Nanobody swaps against a DUF4258 domain protein

The target is a DUF4258 domain-containing protein from Clostridia: MNREAVEKINAALSNPIQYTEKAARDMKKAHFDEEMLKKILTSPRKVEESGENTYILHGDKTAKVKVEITQDTSLIVHWFEYNKVAFVF

The starting nanobody, numbered sequentially along its chain: EVQLVESGGGLVQPGGSLRLSCTASGMDVEFAALGWYRQAPGNQRELAATINFFGTANYADSVKGRFTISRDKNTVYLQMNSLKPEDTAVYYCHLRQFEIFSGRPDYWGQGTQVTVSS

Here is the predicted structure of the unmutated complex.
């Protein structure tokens, strides 16, 4: 199950990653680049289903990201949180 | 109002080069995805290249190794080298911004013609 989600995410990585303005802005503030994001996407510590083709992936420490996989296999980052989970959505 | 203004198209011989430019105005585009799509007569519009706000580029297989996308502030560029007749198309600048709770608007330029012919 978690393995299937990671496989879908890896397939989507052959296409450009798209970002909401909120996700992009929060990643920039945290100095969190796309290579760091891909490590979470390909080797997450934990994967939660958050809806249809929508997942919350947990990385090392307290980083986590919510992503959606579209019908055309594009990955959209909805939001990104780092170290202040209770206060940042 | 968002406007995308393209330039740099034209007629070139096979093996030649062209550089396309597109300048965005009317919104903050720092976090937007920018790109170039192309449409040959009788075909659907297809992706040629995109670049995200981190500067990470992605290319269609048909242009990989020959085209280079880059961005600087509100401007996106497409350097097209080793042009082939099959690259003949109208090239459209594209901007995409995604909001969590709203639609996913696309913005398009008017297109610039690239013709590769001997």
């Amino acid at each position: 199950m978690n393995r299937e989600a990671v496989e879908k995410i890896n397939a989507a990585l052959s296409n450009p990653i798209q970002y909401t303005e909120k996700a992009a802005r929060d990643m920039k503030k945290a100095h969190f680049d796309e290579e760091m994001l891909k490590k979470i996407l390909t080797s997450p510590r934990k994967v939660e289903e958050s809806g249809e083709n929508t997942y919350i992936l947990h990385g090392d420490k307290t980083a986590k990201v919510k992503v959606e996989i579209t019908q055309d296999t594009s990955l959209i980052v909805h939001w990104f949180e780092y170290n202040k989970v209770a206060f940042v959505f | 109002e968002v406007q995308l203004v393209e330039s740099g198209g034209g007629l070139v011989q096979p093996g030649g080069s062209l550089r396309l430019s597109c300048t965005a105005s009317g919104m903050d585009v720092e976090f937007a995805a920018l790109g170039w799509y192309r449409q040959a007569p009788g075909n659907q519009r297809e992706l040629a290249a995109t670049i995200n706000f981190f500067g990470t580029a992605n290319y269609a297989d048909s242009v990989k190794g020959r085209f280079t996308i880059s961005r600087d502030k509100n401007t996106v560029y497409l350097q097209m080298n080793s042009l082939k007749p099959e690259d003949t198309a109208v090239y459209y600048c594209h901007l995409r911004q995604f909001e969590i709770f709203s639609g996913r608007p696309d913005y398009w330029g008017q297109g610039t013609q690239v013709t590769v012919s001997s």

All structures and effects on binding described here come from computation, not from experiment.

1. Q: What happens when the binder takes E30S in CDR1 and T56V in CDR2? A: The variant is predicted to bind worse than the starting design, which remains the incumbent. Binder E30 forms a salt bridge with target K28, and binder T56 hydrogen-bonds to target E34. Serine has no charge and valine no hydroxyl. The model cannot place this variant reliably, and either swap could be responsible.

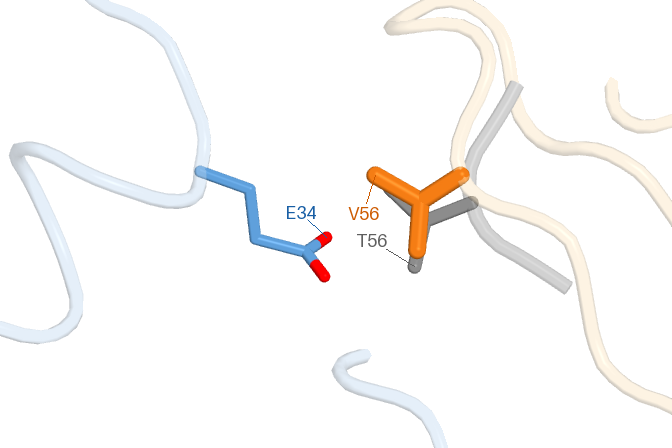
T56V beside target E34, with the old side chain in gray, the new one in orange and target residues in blue. Throughout, dashed lines are the polar contacts of just the one model drawn; a bond that most other predictions lack is treated as absent in the text.

2. Q: How does E30S fare with T56N instead? A: Again the modelled interaction gets weaker, and the incumbent stays. Unlike valine, asparagine could donate a hydrogen bond to target E34, yet no dependable pose emerges. The shared E30S may be the cost, or both replacements may fit poorly at binder position 56.

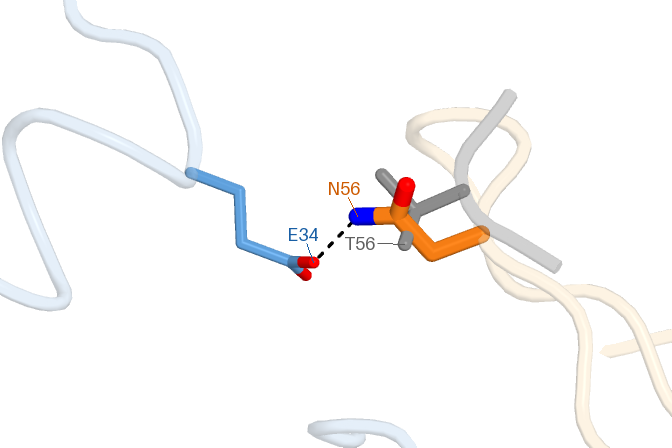
T56N beside target E34.

3. Q: What about F31Y in CDR1 with F53H in CDR2? A: This pair comes out behind in the prediction and is dropped. Binder F31 lies along a target helix, against E21, A24, R25 and K28, while binder F53 also meets A24. Both swaps keep a ring but add polarity, which may suit the methyl group of A24 and the neighbouring side-chain stems poorly. The variant's placement is too uncertain to check this.

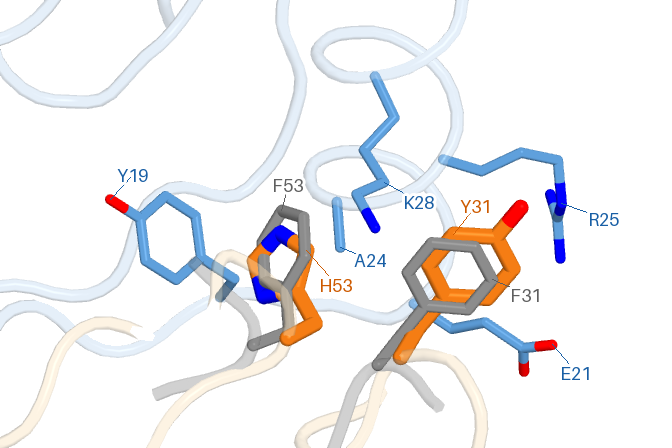
F31Y and F53H with target Y19, E21, A24, R25 and K28.

4. Q: What do F98N and R104D, both in CDR3, do? A: Predicted binding is about the same, so the incumbent is kept. Binder F98 rests against target Y19, T20 and I76 and makes a backbone hydrogen bond with E21, whereas N98 hydrogen-bonds to target Q18. Binder D104 gives up the arginine's salt bridge to target E68. Elsewhere, binder R96 gains a hydrogen bond to Q18, and binder D28 comes near the similarly charged target E21. The new polar bonds may offset the losses.

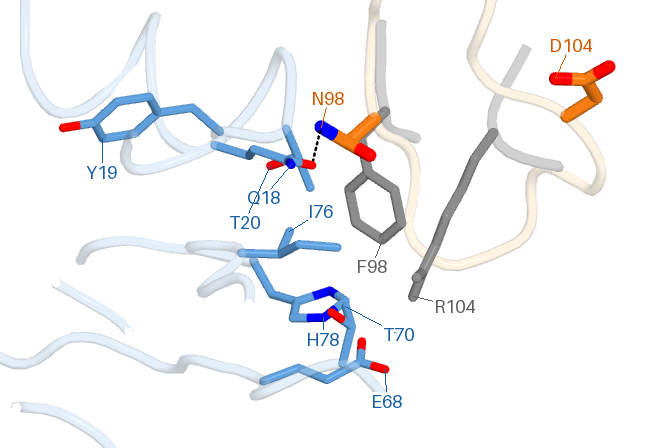
F98N and R104D with target Q18, Y19, T20, E68 and I76.

5. Q: How does N52I in CDR2 do alongside R104Q? A: By the model, this variant is less likely to bind, and neither swap is kept. Binder N52 touches target Y19 and hydrogen-bonds to E34, a bond isoleucine's side chain cannot make. Glutamine removes the charge that pairs with target E68. No reliable pose results, but since variant 4 loses that salt bridge without net cost, N52I is the likelier cause.

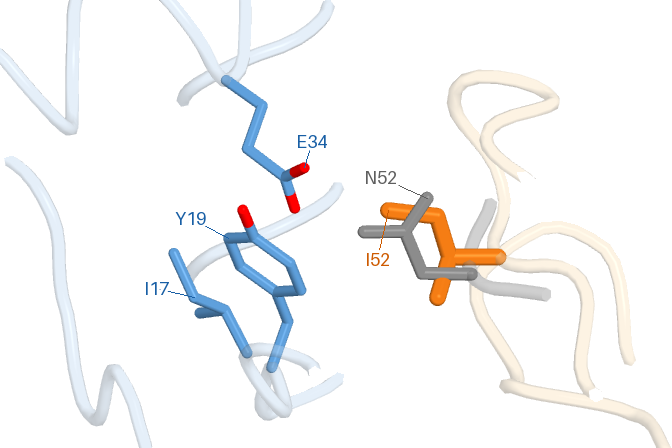
N52I with target I17, Y19 and E34.

6. Q: What follows from F54L in CDR2 and F98Y in CDR3? A: The design is predicted to bind worse, leaving the incumbent in place. Binder F54 nestles among target Y19, M27, D33 and E34. Leucine is still hydrophobic but lacks the broad, flat face, while tyrosine at 98 only adds a hydroxyl to the existing ring. With the pose unresolved, this variant alone cannot separate the two effects.

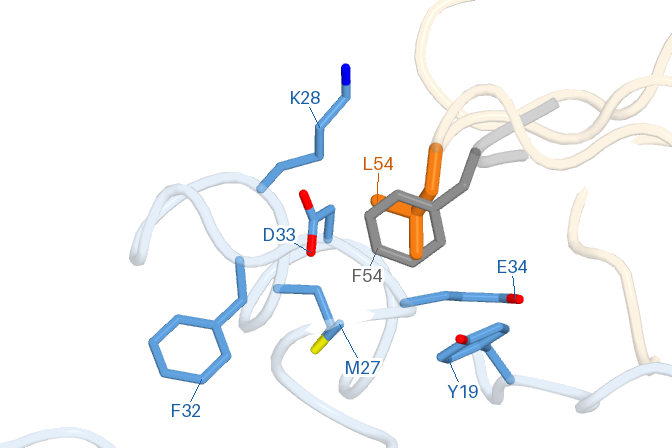
F54L with target Y19, M27, D33 and E34.

7. Q: And if F98Y is paired with its neighbour E99S? A: The variant comes out ahead in the prediction and becomes the incumbent. Binder Y98 keeps the phenylalanine's contacts with target Y19, T20, E21 and I76, and also reaches Q18. Binder E99 sits near target E21, one acid facing another, whereas neutral S99 just grazes T20. Wider contact and less repulsion could both help. The result also casts suspicion on F54L in variant 6.

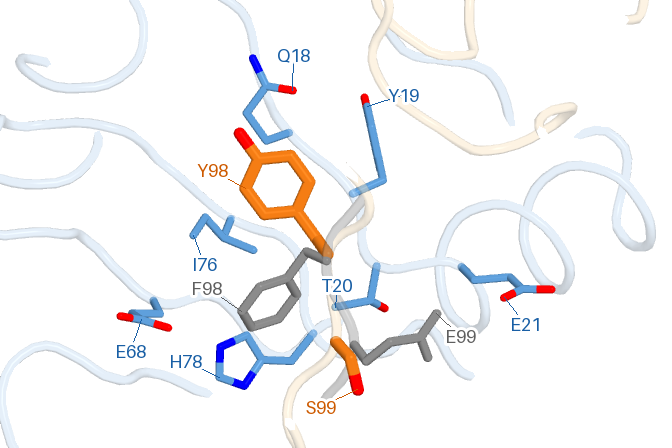
F98Y and E99S with target Q18, Y19, T20, E21 and I76.

8. Q: What is the effect of N52R with R104V? A: The modelled interaction gets much weaker, and both swaps are discarded. In the incumbent, binder N52 hydrogen-bonds to target E34 and the backbone of I17, while binder R104 pairs with target E68 and leans on I76. Arginine at 52 might seem a good partner for E34, but it may be too long to stand in for the compact amide. Valine at 104 loses both charge and reach. The model settles on no pose.

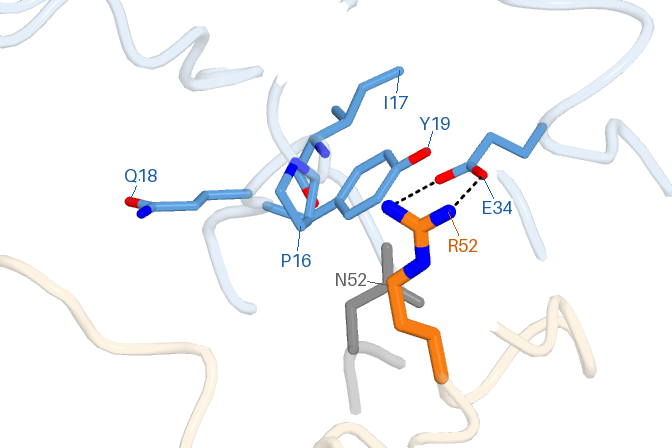
N52R with target P16, I17, Q18, Y19 and E34.

9. Q: How do A33Q in CDR1 and F54V perform? A: They fall far behind in the prediction, so the incumbent holds. Binder A33 only brushes target Q18, and glutamine may need more room than is available. Valine at 54 probably leaves much of the space beside target Y19 and M27 unfilled. Both explanations are tentative, since the variant has no trustworthy pose.

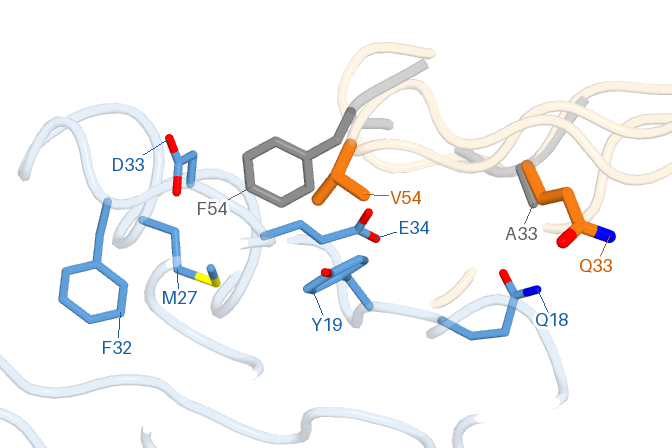
F54V and A33Q, laid onto the earlier design's pose, with target Q18, Y19, M27 and E34.

10. Q: What comes of N58L in CDR2 and Q97R in CDR3? A: This variant is predicted to bind better and takes over as the incumbent. Binder position 58 meets target P16 before and after, and leucine plausibly suits the apolar proline ring better than an amide does. Binder Q97 has only a faint contact with target E21, and R97 finds no consistent partner here, though it brings positive charge to that area. Binder F54 loses touch with target D33, and binder Y98 loses its backbone bond to E21, so the contacts explain the gain only partly.

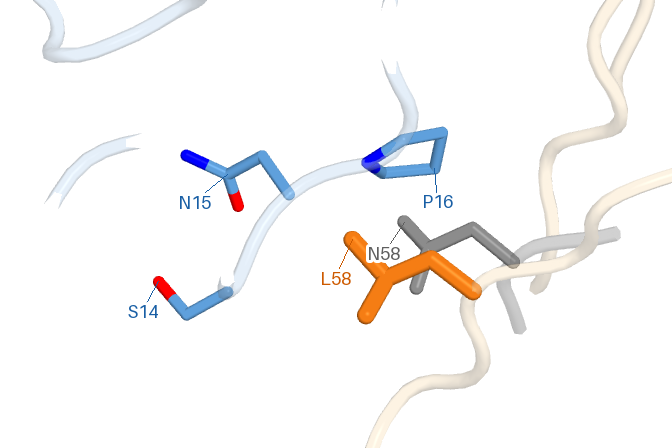
N58L with target S14, N15 and P16.

11. Q: What if F54V is combined with Y98T? A: The model makes binding far less likely, and the incumbent is unchanged. Binder F54 covers target Y19, M27 and E34, and binder Y98 lies against target Q18 and I76. Two large rings become short, branched side chains, presumably removing much buried surface, and the binder can no longer be placed with confidence.

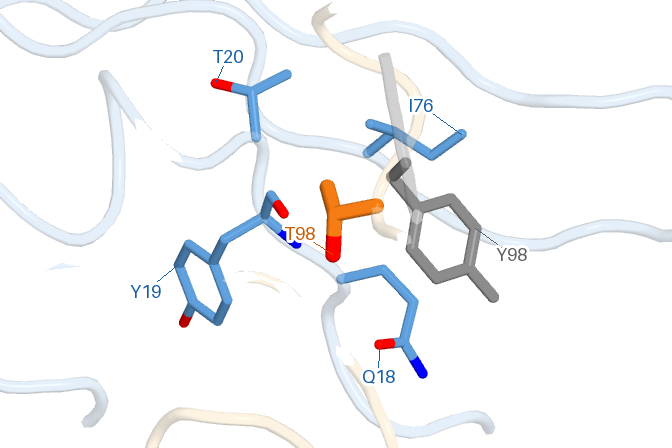
Y98T, laid onto the earlier design's pose, with target Q18, Y19, T20 and I76.

12. Q: How does the binder respond to F53M and Y98Q? A: Its modelled interaction gets weaker, so neither swap carries forward. Binder M53 keeps target A24, adds Y19 and makes a hydrogen bond to K28 that involves the backbone. Binder Q98 keeps target I76 but trades Q18 for Y19. Binder F31 and F54 also gain contact with the target helix. However, the salt bridges from binder E30 to target K28 and from binder R104 to target E68 disappear, as does R104's contact with I76. These losses may outweigh the gains.

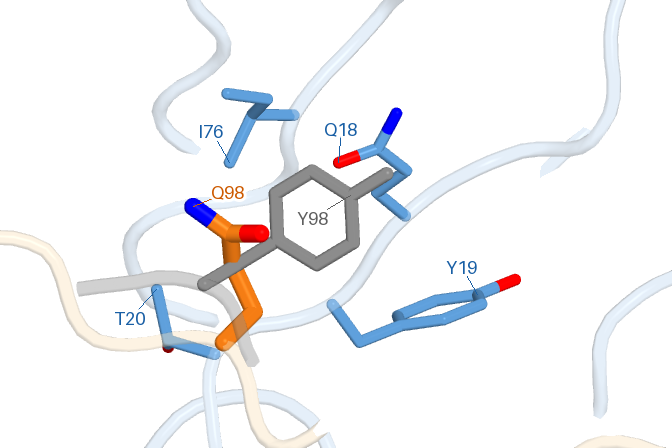
Y98Q with target Q18, Y19, T20 and I76.

13. Q: What do N52G and F54M do together in CDR2? A: The variant is predicted to bind much worse and is set aside. Glycine removes the amide that links binder position 52 to target I17 and E34, and it may loosen the loop. Methionine offers target Y19 and M27 a flexible chain in place of a rigid ring. The pose is uncertain, and either change could account for the drop.

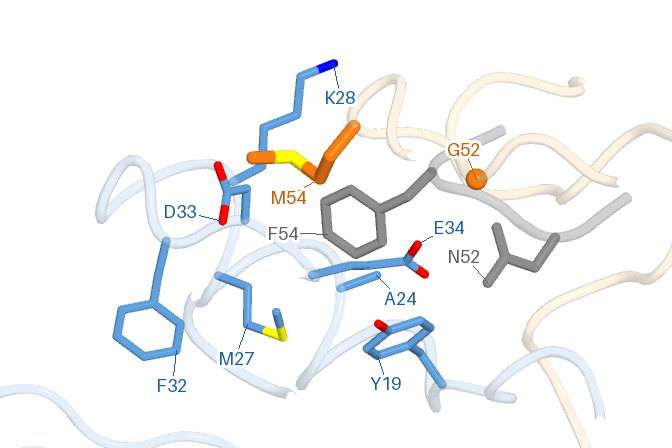
F54M and N52G with target Y19, M27, D33 and E34.

14. Q: What about the adjacent swaps F53P and F54I? A: They come out far behind in the prediction, and the incumbent remains. Proline replaces the binder ring that meets target A24 and could distort the CDR2 backbone. Isoleucine is another non-aromatic substitute facing target Y19 and M27. No convincing pose is found, as with leucine, valine and methionine at 54, which suggests that being hydrophobic is not enough there.

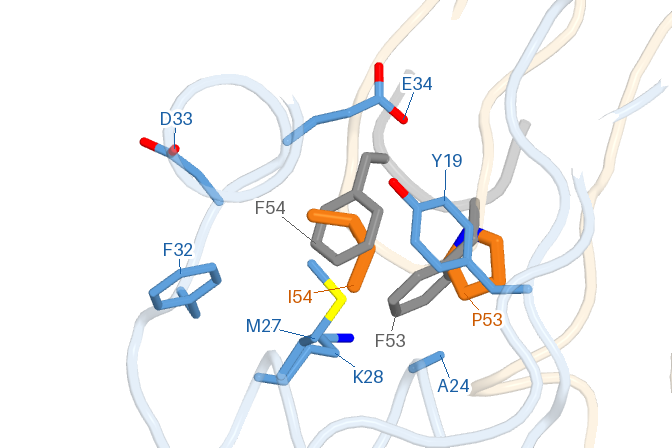
F54I and F53P with target Y19, A24, M27 and E34.

15. Q: How does N52R fare with Y98P? A: Binding is much less likely by the model, and the pair is not kept. Binder position 52 again loses the amide that bonds to target I17 and E34. Proline at 98 removes the aromatic ring lying against target Q18 and I76 and constrains the CDR3 backbone. Without a reliable pose, the damage cannot be divided between them.

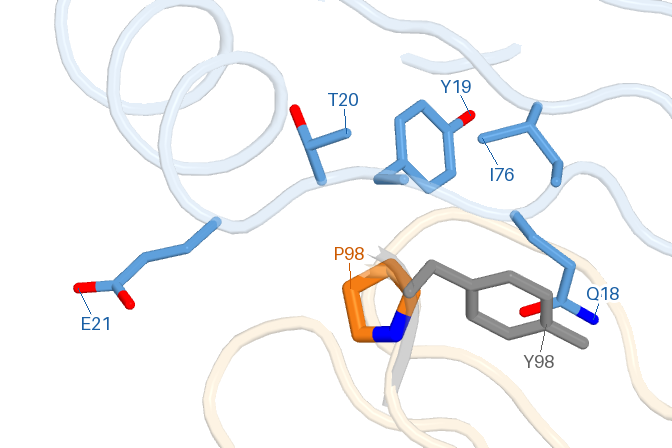
Y98P, laid onto the earlier design's pose, with target Q18, Y19, T20 and I76.

16. Q: What results from F53V and T56A in CDR2? A: The modelled interaction gets stronger, making this the new incumbent. Binder V53 holds target A24 and adds Y19. Binder A56 gives up the hydrogen bond to target E34 and only skims that residue and P16. Binder F54 now reaches target K28, and binder D28 forms a salt bridge with target R25 as the one between binder E30 and K28 is lost. The smaller side chains may let the loop seat differently. Neither lost bond appears essential, so their absence alone may not explain variants 1 and 2.

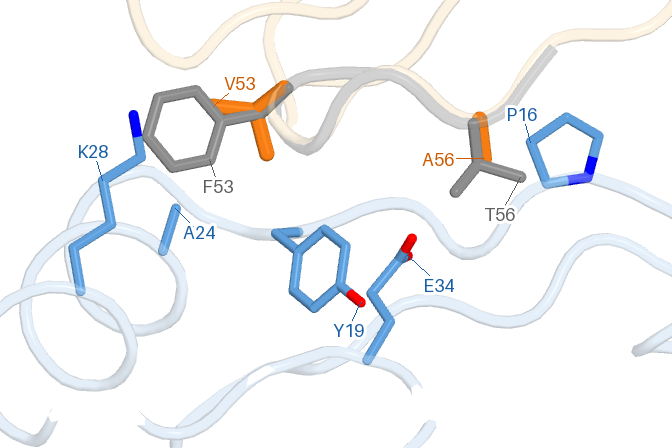
F53V and T56A with target P16, Y19, A24, K28 and E34.

17. Q: What happens with A33S and Y98R? A: The design is predicted to bind far worse, and the incumbent stands. Binder S33 loses alanine's light touch on target Q18. Binder R98 looks well connected, hydrogen-bonding to target Q18 and the E21 backbone while lying against T20 and I76. Elsewhere, though, binder D28 parts from target E21 and R25, and binder I100 from target H78. Local gains may come at the expense of the wider fit, although the contacts do not clearly account for so large a drop.

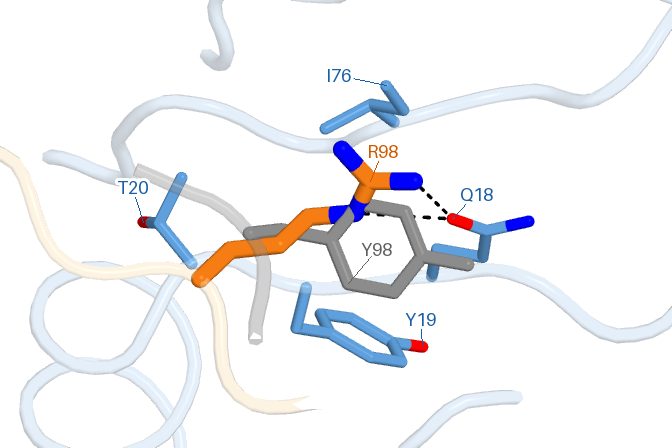
Y98R with target Q18, Y19, T20 and I76.

The best design overall is variant 16, which carries F53V, T56A, N58L, Q97R, F98Y and E99S. It has a confidently modelled interface and is predicted to bind far better than the start.

Its sequence is: EVQLVESGGGLVQPGGSLRLSCTASGMDVEFAALGWYRQAPGNQRELAATINVFGAALYADSVKGRFTISRDKNTVYLQMNSLKPEDTAVYYCHLRRYSIFSGRPDYWGQGTQVTVSS

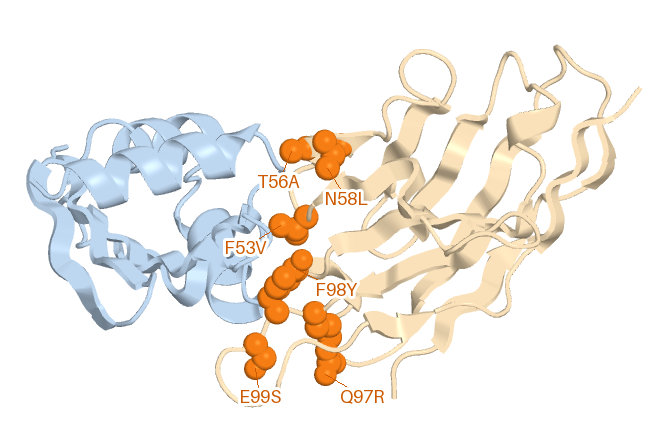
The final complex, with the target in pale blue, the binder in pale orange and side chains that differ from the start as orange spheres.

What does this target want from a binder? The predictions favor a CDR2 built around N52, whose amide bonds to target E34 and the I17 backbone, and F54, whose ring meets target Y19, M27, K28 and E34. Every variant that replaces either comes out behind, though always with a second swap present. Around them, the favored combination is apolar: valine at binder 53 against target Y19 and A24, a small alanine at 56, and leucine at 58 against target P16.

Beyond CDR2, the best model lays binder F31 along the target helix, Y98 against target Q18 and I76, and I100 against target H78. Its charges are complementary, with binder D28 paired to target R25, R97 now paired to E21, and R104 to E68. Individual salt bridges seem more negotiable than the CDR2 core, and even the ring at 98 can go without net loss in one variant.

The predictions argue against replacing binder N52 or F54, and more tentatively against an acid at 99 near target E21, larger residues at 33, or proline at 53 or 98. Because all swaps come in pairs, these preferences are inferences, and whether any design really binds remains unknown.